The target is protein ApaG from Vibrio atlanticus: MDISTPCIKCQVHSKYIEEQSEPSKNRYVFAYIITIKNLSKTTVQLMSRSWLITDSNGKQLTIEGDGVVGQQPVIEANDEYTYTSGTVIETPVGVMQGHYVMTDHKGIDFITEVDPFRLAIPNILN

The starting binder is an antibody Fv: VH: QVQLVQSGAEVKKPGASVKVSCKAFGYTFTGYIMHWVRQAPGQGLEWVGWITPGDGKTNYAQKFQGRVTMTRDTSISTAYMELSRLRSDDTAVYYCARHEYDNFFFQIWGQGTMVTVSS VL: DIQMTQSPSSVSASVGDRVTIACRASESLWIFVNWYQQRPGKAPQLLIYAANNLMSGVPSRFSGSGSGTDFTLTINSLQPEDFATYYCQQLFGYPATFGGGTKLEIK

Modelled complex:
């Protein structure tokens, strides 16, 4: 059967939220918009997420939990799901990476990796 | 199933202290921030503060600074909020609420604990 | 502190009516305003996060809109179970703050 290998692509856009950040207290607030594209021929469902956030001091925060934003979306073939979330780090630059655990149409779990992406304030020039 | 279960109602006299507990079920207690929010009878919701159960760090609303202490016991997945030098205007329902590090809302709430301060 | 000004403070309406509740923030929150429903004697329940995203299991008659400082919650075709108090809220800036609430009562 040609349906045992779901192809999922994740696109991330991050945004620094200056108005809610307080650099003098090492508080840097970021939002990120993630689009999960189901490029396969069958339906998948997102079950859980696992994140590793590393700031520029090397401090790490691990986040694991069911769903995203309180939901376990079903993503139809050739469709997508977009959500917005965010986090706070103690440095102006950090890296976020991880994966989703998803199920295919047969109920078999698989991993979708999310490429590392930066959480960075704008205009880091020098 | 994920849930937060709080201790029972308390009746206290002015000047006393109260300690409310919030026991977490169905998730890794140290992986989430715990907030406390109160609601006086007939009034709106008021944020009291938060604790990060993993390292015990806290942040309190200025109004409660010096009177509130938030602690936790990770061996029994329980958060505590203690409010001292109670006044009649501290009469309220006290809620715990879970905050995921990667969002900005409260989805999971405890059932609330009524604290009544009267002479 | 970010103040959340909610209006009206109460609404009297009939089943089937459309109701709109406004929330204004004293600072820009981009899209990160949430809406909660609270029934008497119960903890608040999250309805909408980030301005317009319905939580799972929330009926489609609820909708949210807005960005920046001005946000609205709309309930189309009110049902008996919708008579409750509604709060807007932010947890995006410190400290977390709630609107004063809007009590929705059956006429």
């Amino acid at each position: 059967m040609d349906i045992s290998t779901p192809c999922i692509k994740c696109q991330v856009h991050s945004k620094y939220i200056e108005e809610q950040s307080e650099p003098s207290k090492n508080r840097y607030v970021f939002a990120y918009i993630i689009t999960i594209k189901n490029l396969s021929k069958t339906t998948v469902q997102l079950m859980s997420r696992s994140w590793l956030i590393t700031d520029s001091n090397g401090k790490q925060l691990t986040i694991e939990g069911d769903g995203v934003v309180g939901q376990q979306p079903v993503i139809e073939a050739n469709d997508e799901y977009t959500y917005t979330s965010g986090t706070v780090i103690e440095t102006p630059v950090g890296v976020m990476q991880g994966h989703y655990v998803m199920t295919d149409h047969k109920g078999i779990d698989f991993i979708t990796e999310v490429d590392p992406f930066r959480l960075a304030i704008p205009n880091i020039l020098n | 199933q994920v849930q937060l279960v709080q201790s029972g109602a308390e009746v206290k006299k002015p000047g006393a202290s109260v300690k409310v507990s919030c026991k977490a079920f169905g998730y890794t207690f140290t992986g989430y921030i715990m907030h406390w929010v109160r609601q006086a009878p007939g009034q709106g919701l008021e944020w009291v503060g938060w604790i990060t159960p993993g390292d015990g760090k806290t942040n309190y609303a200025q109004k409660f600074q010096g009177r509130v202490t938030m602690t936790r016991d990770t061996s029994i997945s329980t958060a505590y909020m203690e409010l001292s030098r109670l006044r009649s205007d501290d009469t309220a329902v006290y809620y715990c609420a879970r905050h995921e590090y990667d969002n900005f809302f409260f989805q999971i709430w405890g059932q609330g604990t009524m604290v009544t301060v009267s002479s | 502190d970010i103040q959340m000004t909610q209006s009206p403070s109460s609404v009297s309406a009939s089943v089937g009516d459309r109701v709109t509740i406004a929330c204004r923030a004293s600072e820009s929150l981009w899209i990160f305003v949430n809406w909660y429903q609270q029934r008497p004697g119960k903890a608040p329940q999250l309805l909408i996060y980030a301005a317009n995203n319905l939580m799972s299991g929330v009926p489609s008659r609820f909708s949210g809109s807005g960005s920046g400082t001005d946000f609205t919650l709309t309930i189309n075709s009110l049902q008996p179970e919708d008579f409750a108090t509604y709060y807007c809220q932010q947890l995006f800036g410190y400290p977390a703050t709630f609107g004063g609430g809007t009590k929705l009562e059956i006429k």

The site lies mostly on ApaG's strands. Heavy CDR3 sets Glu100 and Asp102 against target Arg49, and aromatic rings against target Leu61, Ile63, Val69 and Gly86. Light CDR1 and CDR3 cover a largely nonpolar patch of target Ile17, Val29, Ala31 and Thr84, bordered by Lys15, Gln20 and Arg27.

Binder residues are marked heavy or light and numbered sequentially along each chain. All structures and binding changes here are computed predictions, not laboratory measurements. Each mutant is compared with the reference, the best design so far, which at first is the starting Fv.

## Mutant 1

What does light S28N/W30Y do in CDR1?

Result: Predicted affinity probably falls. Light Asn28 adds contacts with target Glu19, but light Tyr30, while still lying against target Lys15 and Ile17, no longer reaches Ala31. The smaller ring may cover the patch less well. The reference stays.

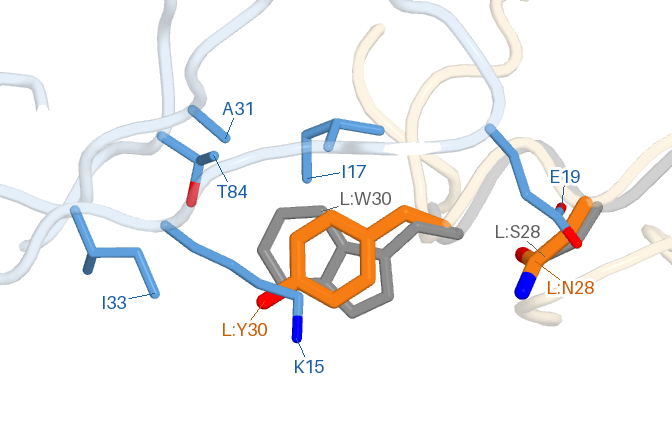
Light W30Y/S28N near target Lys15, Ile17, Glu19 and Ala31, with old side chains gray, new ones orange and target residues blue. Throughout, dashed lines are the polar contacts of just the one model drawn; the text goes by what most predictions agree on, which may be fewer bonds.

## Mutant 2

How does light E27Y/S28T, in the same loop, fare?

Result: This mutant is less likely to bind, by the model. Light Glu27 grazes target Glu19 and Gln20, whereas tyrosine finds no lasting partner. Light Thr28 keeps the backbone hydrogen bond to target Gln20. Farther away, heavy Asp102 loses its backbone bond to target Gly86, which may contribute.

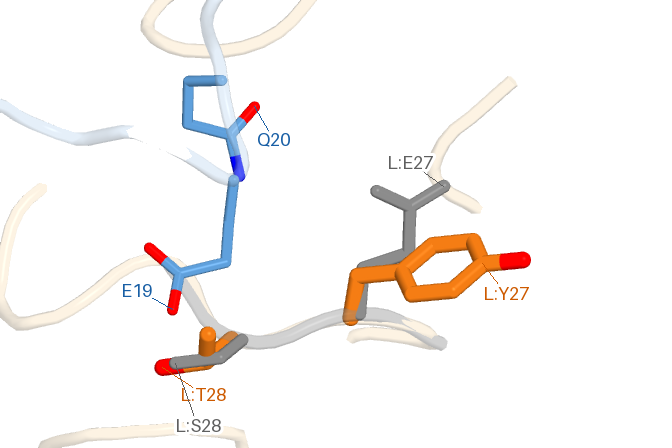
Light S28T/E27Y beside target Glu19 and Gln20.

## Mutant 3

What if two tyrosines become lysines, in light Y49K/Y94K?

Result: Predicted affinity is about level, and the reference stays. In the framework, light Lys49 still rests on target Val69. In CDR3, light Lys94 stays against target Arg27 but trades a hydrogen bond for a nearby like charge. New contacts from heavy Asn103 to target Val69 and Ser85 may compensate.

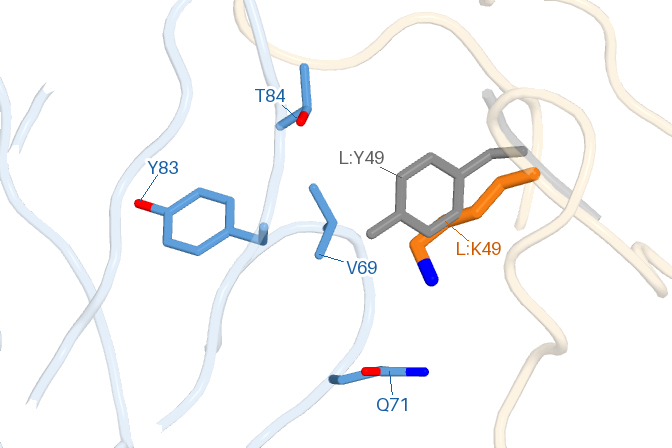
Light Y49K near target Val69, Gln71, Tyr83 and Thr84.

## Mutant 4

What follows from heavy E100W with light I31N/S56Y?

Result: Predicted affinity falls steeply, and the model cannot place the antibody reliably. In the reference, heavy Glu100 forms a salt bridge with target Arg49, light Ile31 meets target Thr84, and light Ser56 skims target Gln71. Losing the acid is a plausible cause, though not an isolated one.

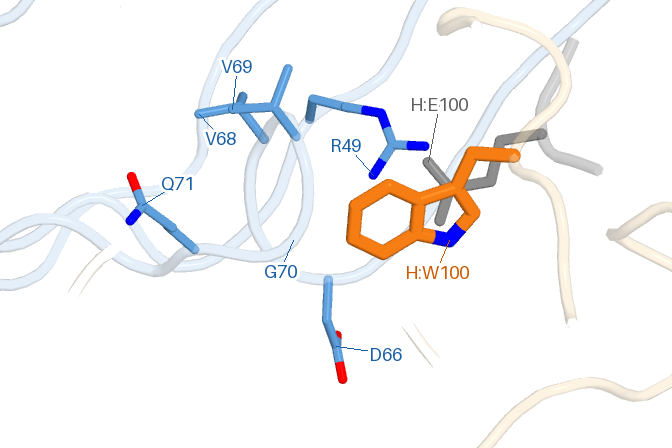
Heavy E100W near target Arg49, Asp66 and Val69.

## Mutant 5

Where does light S56T/Y94P leave the design?

Result: It is probably less likely to bind, by the model. Light Thr56 remains marginal, like the serine. Light Pro94 touches target Arg27 but lacks tyrosine's hydrogen bond to it. Light-chain contacts with target Thr84 and Gln71 also disappear.

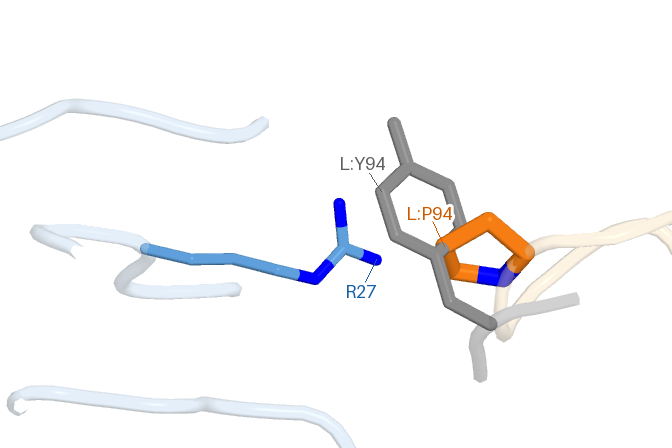
Light Y94P beside target Arg27.

## Mutant 6

What happens when CDR3 neighbors change together, in heavy E100W/Y101V?

Result: The model finds binding far less likely and offers no dependable complex. The mutations remove an acid facing target Arg49 and the ring lying on target Leu61 and Ile63. Tryptophan cannot supply the charge, and valine may be too short to replace the ring.

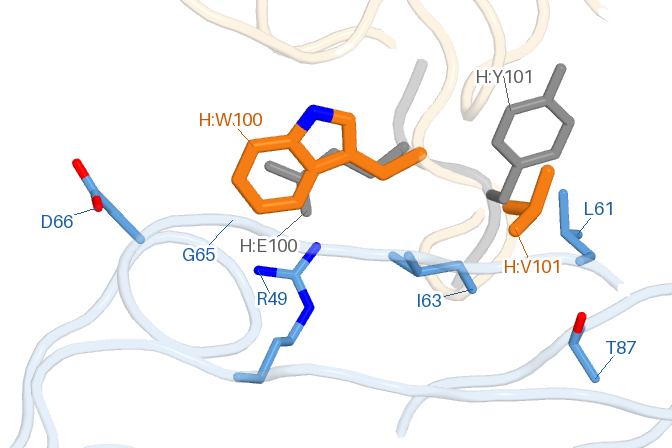
Heavy Y101V/E100W near target Arg49, Leu61, Ile63 and Thr87.

## Mutant 7

How about two aspartates, heavy E100D with light W30D?

Result: A fall in predicted affinity is probable. Heavy Asp100 preserves the salt bridge to target Arg49. Light Asp30 pairs with target Lys15 but gives up tryptophan's packing across Lys15, Ile17 and Ala31. Further salt bridges appear elsewhere, so the contacts do not clearly explain the outcome.

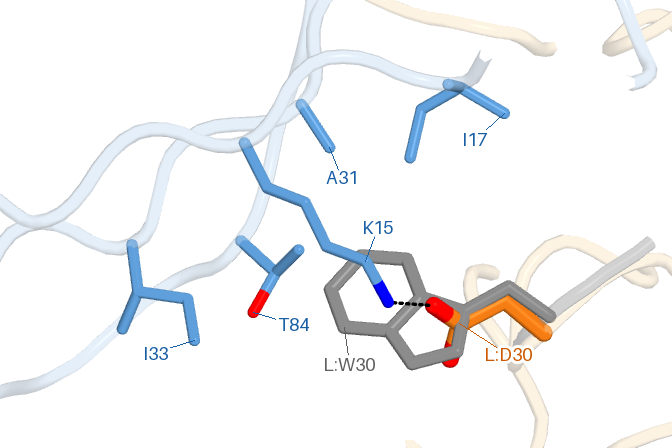
Light W30D near target Lys15, Ile17 and Ala31.

## Mutant 8

What do three amides do, in heavy K57N/E100Q with light M55Q?

Result: Predicted affinity falls. Heavy Gln100 offers target Arg49 a neutral hydrogen bond in place of a salt bridge. Heavy Asn57 loses a faint contact with target Glu90, and light Gln55 stays peripheral. The missing negative charge seems the likeliest explanation.

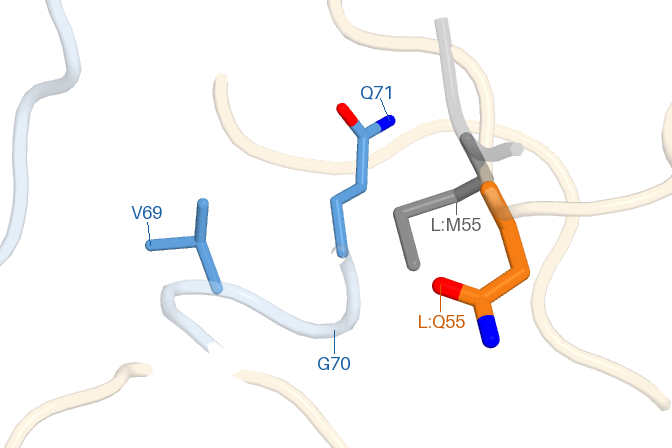
Light M55Q beside target Val69, Gly70 and Gln71.

## Mutant 9

What would you expect of heavy Q107F with light M55N/Y94E?

Result: Predicted affinity drops sharply, leaving no trustworthy arrangement to inspect. Heavy Gln107 and light Met55 only brush the target loop around Gly70, while light Tyr94 packs and hydrogen-bonds with target Arg27. Glutamate might seem a natural partner for arginine, but this combination gives no sign of a benefit.

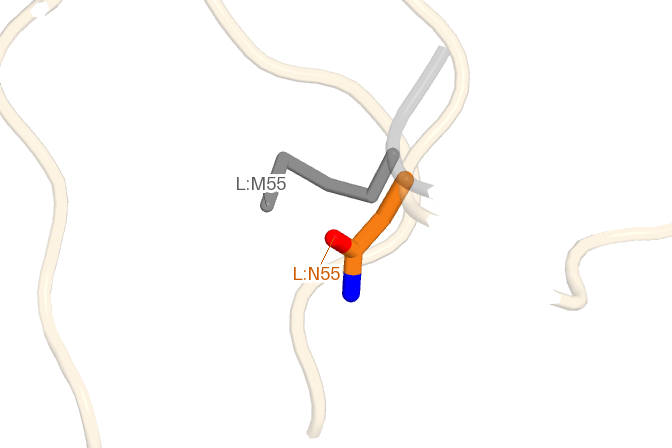
Light M55N, with the old binder laid onto the new pose and no target residue close enough to draw.

## Mutant 10

How does the model respond to heavy E100Q/N103L with light F92H?

Result: Binding becomes much less likely, by the model, and the new contacts are uncertain. In the reference, light Phe92 covers target Ile17, Gln20 and Val29, a surface that may suit polar histidine poorly. Heavy Glu100 also loses its charge, and heavy Asn103, at the fringe of target Ser85 and Gly86, its amide.

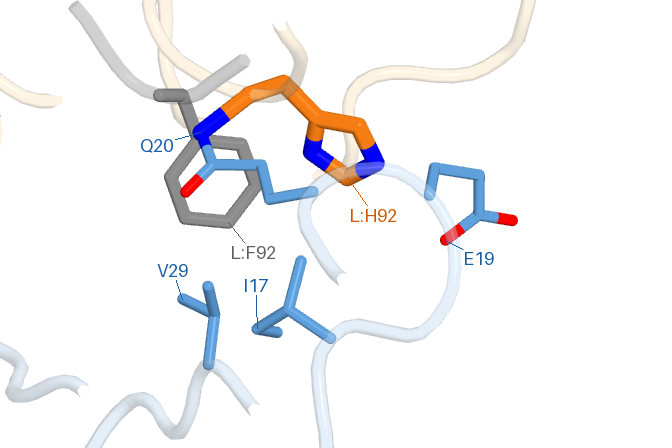
Light F92H near target Ile17, Gln20 and Val29.

## Mutant 11

What comes of replacing two phenylalanines, through heavy F105I and light F92Q?

Result: There is a large fall in predicted affinity, with no convincing placement. Heavy Phe105 normally rests on target Val69, and isoleucine changes that shape. Light Gln92 brings an amide to a mostly nonpolar patch. Either mutation could be responsible.

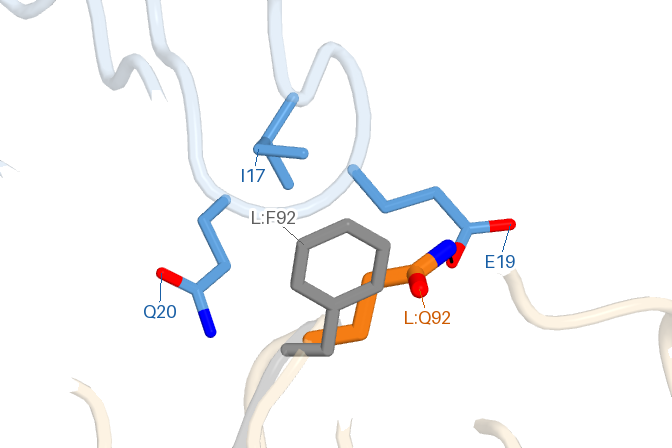
Light F92Q near target Ile17, Glu19 and Gln20, with the old binder laid onto the new pose.

## Mutant 12

Back in CDR1, what is the effect of light S28N/F32Y?

Result: The mutant is far less likely to bind, by the model, which settles on no clear geometry. Light Phe32 sits on target Ala31 and Thr84, where an added hydroxyl may lack room. Light S28N kept its backbone bond to target Gln20 in mutant 1, so suspicion leans toward the tyrosine.

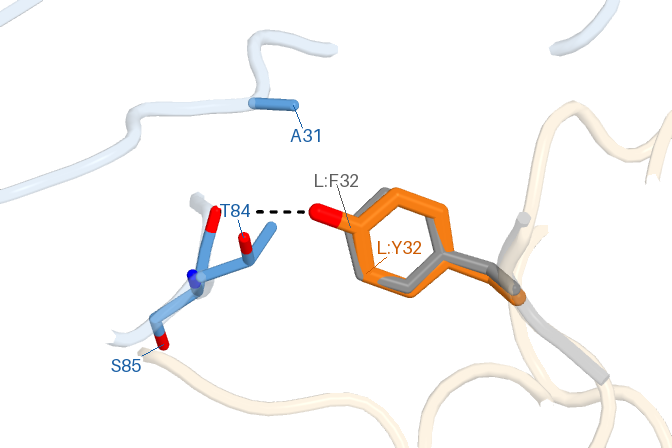
Light F32Y beside target Ala31, Thr84 and Ser85.

## Mutant 13

And heavy F105Y with light S28H/F92Q?

Result: Predicted affinity falls a long way, and the complex is too uncertain to read. The replaced residues contact target Val69, Gln20 and the Ile17 patch. All three mutants with a polar residue at light position 92 fare badly, suggesting a nonpolar preference, although each carries other mutations.

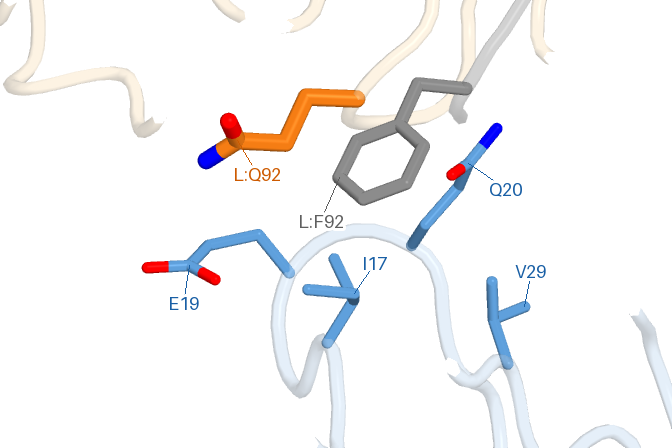
Light F92Q near target Ile17, Glu19, Gln20 and Val29.

## Mutant 14

What does light W30D/F92L do to the interface?

Result: Predicted affinity rises greatly, and this mutant becomes the reference. Light Asp30 exchanges broad packing for a salt bridge to target Lys15, still touching Ile17. Light Leu92 keeps target Gln20 and Arg27 but releases Ile17 and Val29. Light Glu27 gains a hydrogen bond to target Gln20, and heavy Phe104 reaches target Thr87.

Because light W30D also appears in the probably weaker-ranked mutant 7, the leucine or the pairing may matter more than aspartate alone.

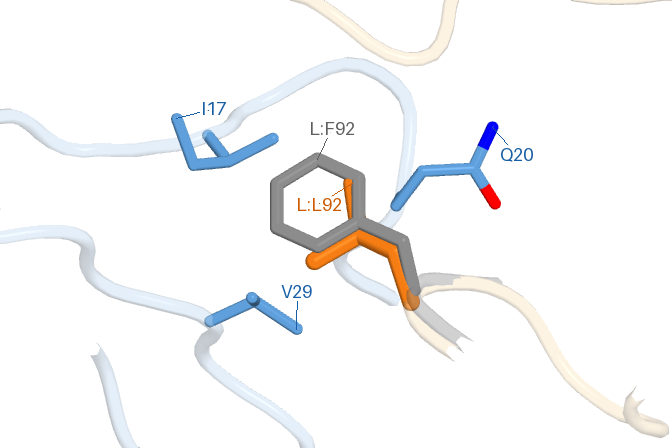
Light F92L beside target Ile17, Gln20 and Val29.

## Mutant 15

On this reference, how does heavy N103D with light F32L compare?

Result: By the model, it is less likely to bind. Heavy Asp103 gains contacts with target Val69 and Ser85, but light Leu32 holds only target Ile17, losing Ala31 and Thr84. Heavy Tyr101 also lets go of target Leu61 and Thr87. Together with mutant 12, this suggests a close fit for light Phe32.

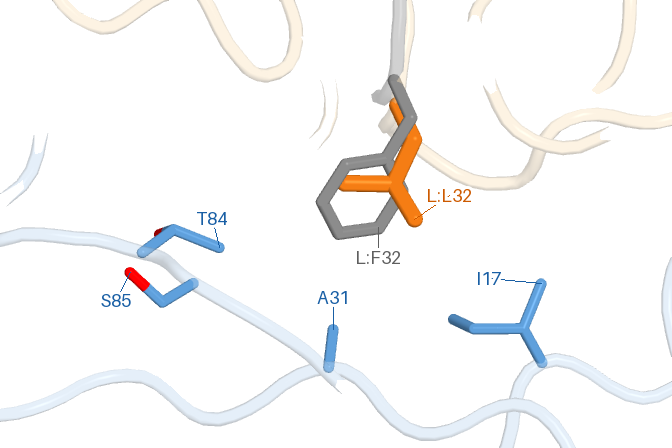
Light F32L near target Ile17, Ala31 and Thr84.

## Mutant 16

What about heavy F104L with light M55H?

Result: Predicted affinity plunges, and no reliable complex emerges. Heavy Phe104 spans target Val29, Gly86 and Thr87, whereas light Met55 hardly meets the target. Glycine leaves a strand's surface open to a flat ring, which branched leucine may imitate poorly.

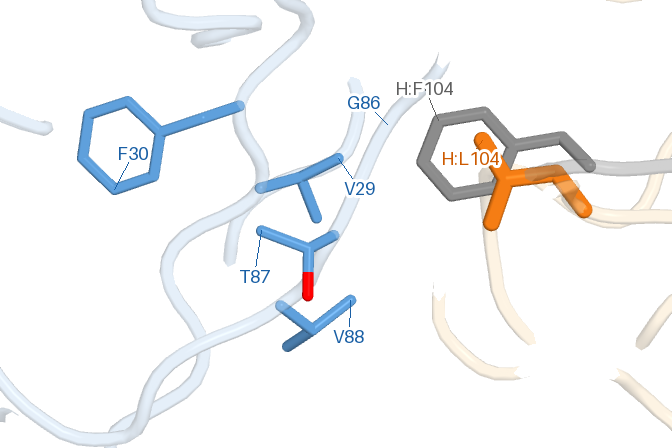
Heavy F104L near target Val29, Gly86 and Thr87.

## Mutant 17

Which way does light D30W/Y49D/L92I move the prediction?

Result: The mutant is more likely to bind, by the model, and becomes the reference. Light Trp30 gives up the salt bridge and covers target Lys15, Ile17, Ala31 and Thr84. Light Ile92 reaches target Ile17 and Val29, which leucine missed, while light Asp49 largely withdraws from target Val69. Heavy Asp102 adds contacts with target Tyr32 and Trp51 but loses its bond to Gly86. Fuller nonpolar coverage may explain the gain.

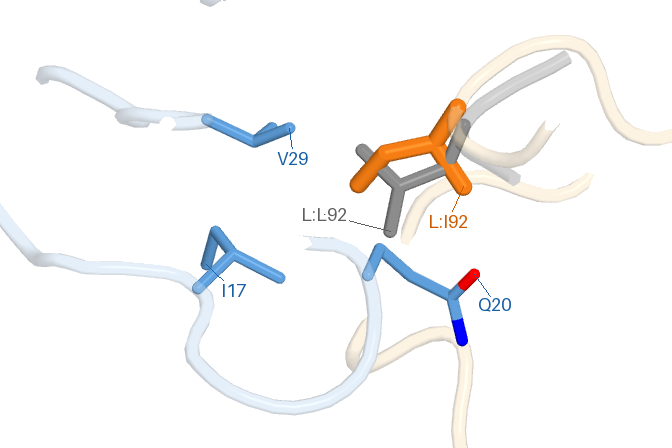
Light L92I beside target Ile17, Gln20 and Val29.

## Mutant 18

What happens with heavy N103T and light I92L?

Result: Predicted affinity is essentially unchanged, so the reference stays. Heavy Thr103 makes the same backbone hydrogen bond to target Gly86 as asparagine. Light Leu92 loses target Ile17 and Val29, but heavy Phe104 picks up the latter, perhaps offsetting the loss.

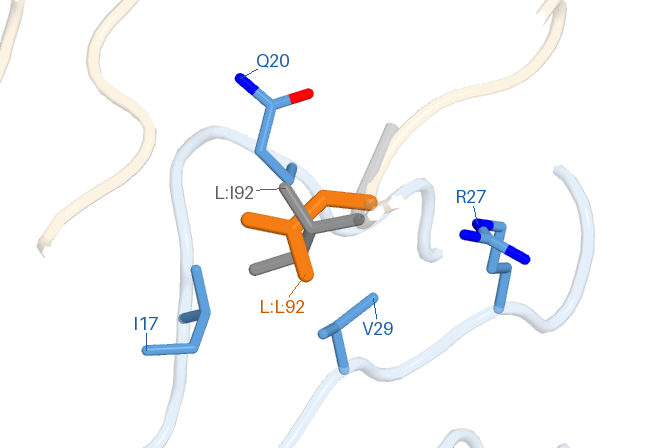
Light I92L near target Ile17, Gln20, Arg27 and Val29.

## Mutant 19

And if heavy N103T is paired with light P95I?

Result: Predicted affinity rises, and both mutations are kept. Heavy Thr103 retains the bond to target Gly86. Light Ile95 only grazes target Arg27, where proline had no stable contact, and light Ile92 loses its bond to that arginine. However, light Tyr94 now hydrogen-bonds to target Thr87 and the Val88 backbone, and packs against Val88. Removing proline may let the loop resettle, though neither mutation is tested alone.

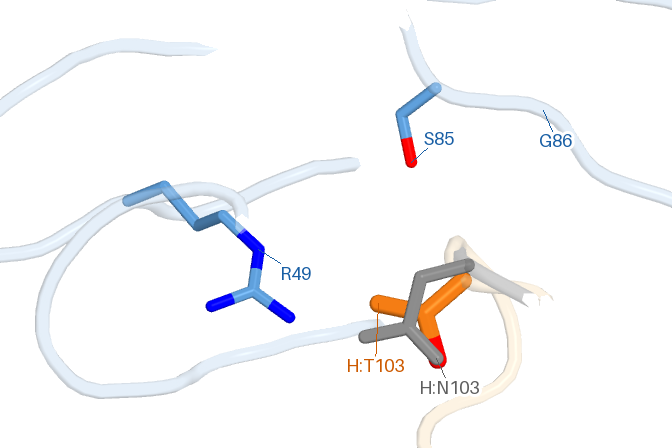
Heavy N103T near target Arg49, Ser85 and Gly86.

## What ApaG asks of a binder

Mutant 19 is the best overall, with predicted affinity far above the start. It differs from the start by heavy N103T and light Y49D/F92I/P95I.

Its sequence is: VH: QVQLVQSGAEVKKPGASVKVSCKAFGYTFTGYIMHWVRQAPGQGLEWVGWITPGDGKTNYAQKFQGRVTMTRDTSISTAYMELSRLRSDDTAVYYCARHEYDTFFFQIWGQGTMVTVSS VL: DIQMTQSPSSVSASVGDRVTIACRASESLWIFVNWYQQRPGKAPQLLIDAANNLMSGVPSRFSGSGSGTDFTLTINSLQPEDFATYYCQQLIGYIATFGGGTKLEIK

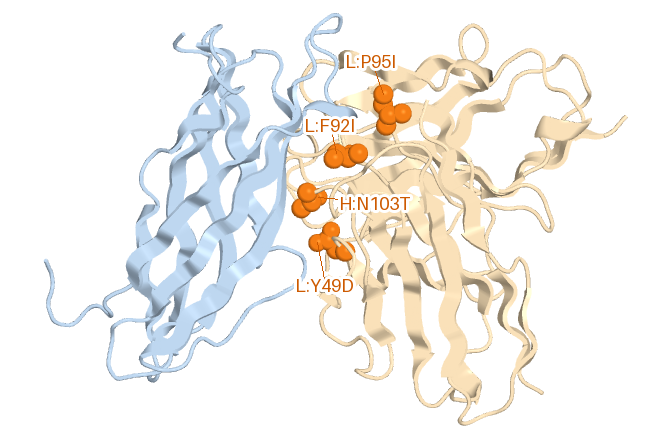
The whole final complex, with the target pale blue, the binder pale orange and side chains that differ from the start as orange spheres.

In the heavy chain, the predictions favor acids at 100 and 102 facing target Arg49, with aromatic residues alongside. Heavy Tyr101 covers target Leu61 and Ile63, heavy Phe104 covers target Gly86 and Thr87, and heavy Phe105 covers target Val69. This loop's backbone also hydrogen-bonds along target Ser85 to Thr87, with either asparagine or threonine at heavy 103.

In the light chain, they favor nonpolar cover for target Ile17, Val29, Ala31 and Thr84: phenylalanine at light 32, isoleucine or leucine at light 92, and tryptophan at light 30, although aspartate can serve there beside light Leu92. Light Tyr94 supplies both packing and hydrogen bonds, while light 49 appears tolerant of different side chains.

The predictions argue against neutralizing heavy Glu100, putting polar residues at light 92, altering light Phe32, or shrinking the heavy CDR3 rings. Since every mutant combines mutations, these preferences are inferences, firmest where several mutants agree.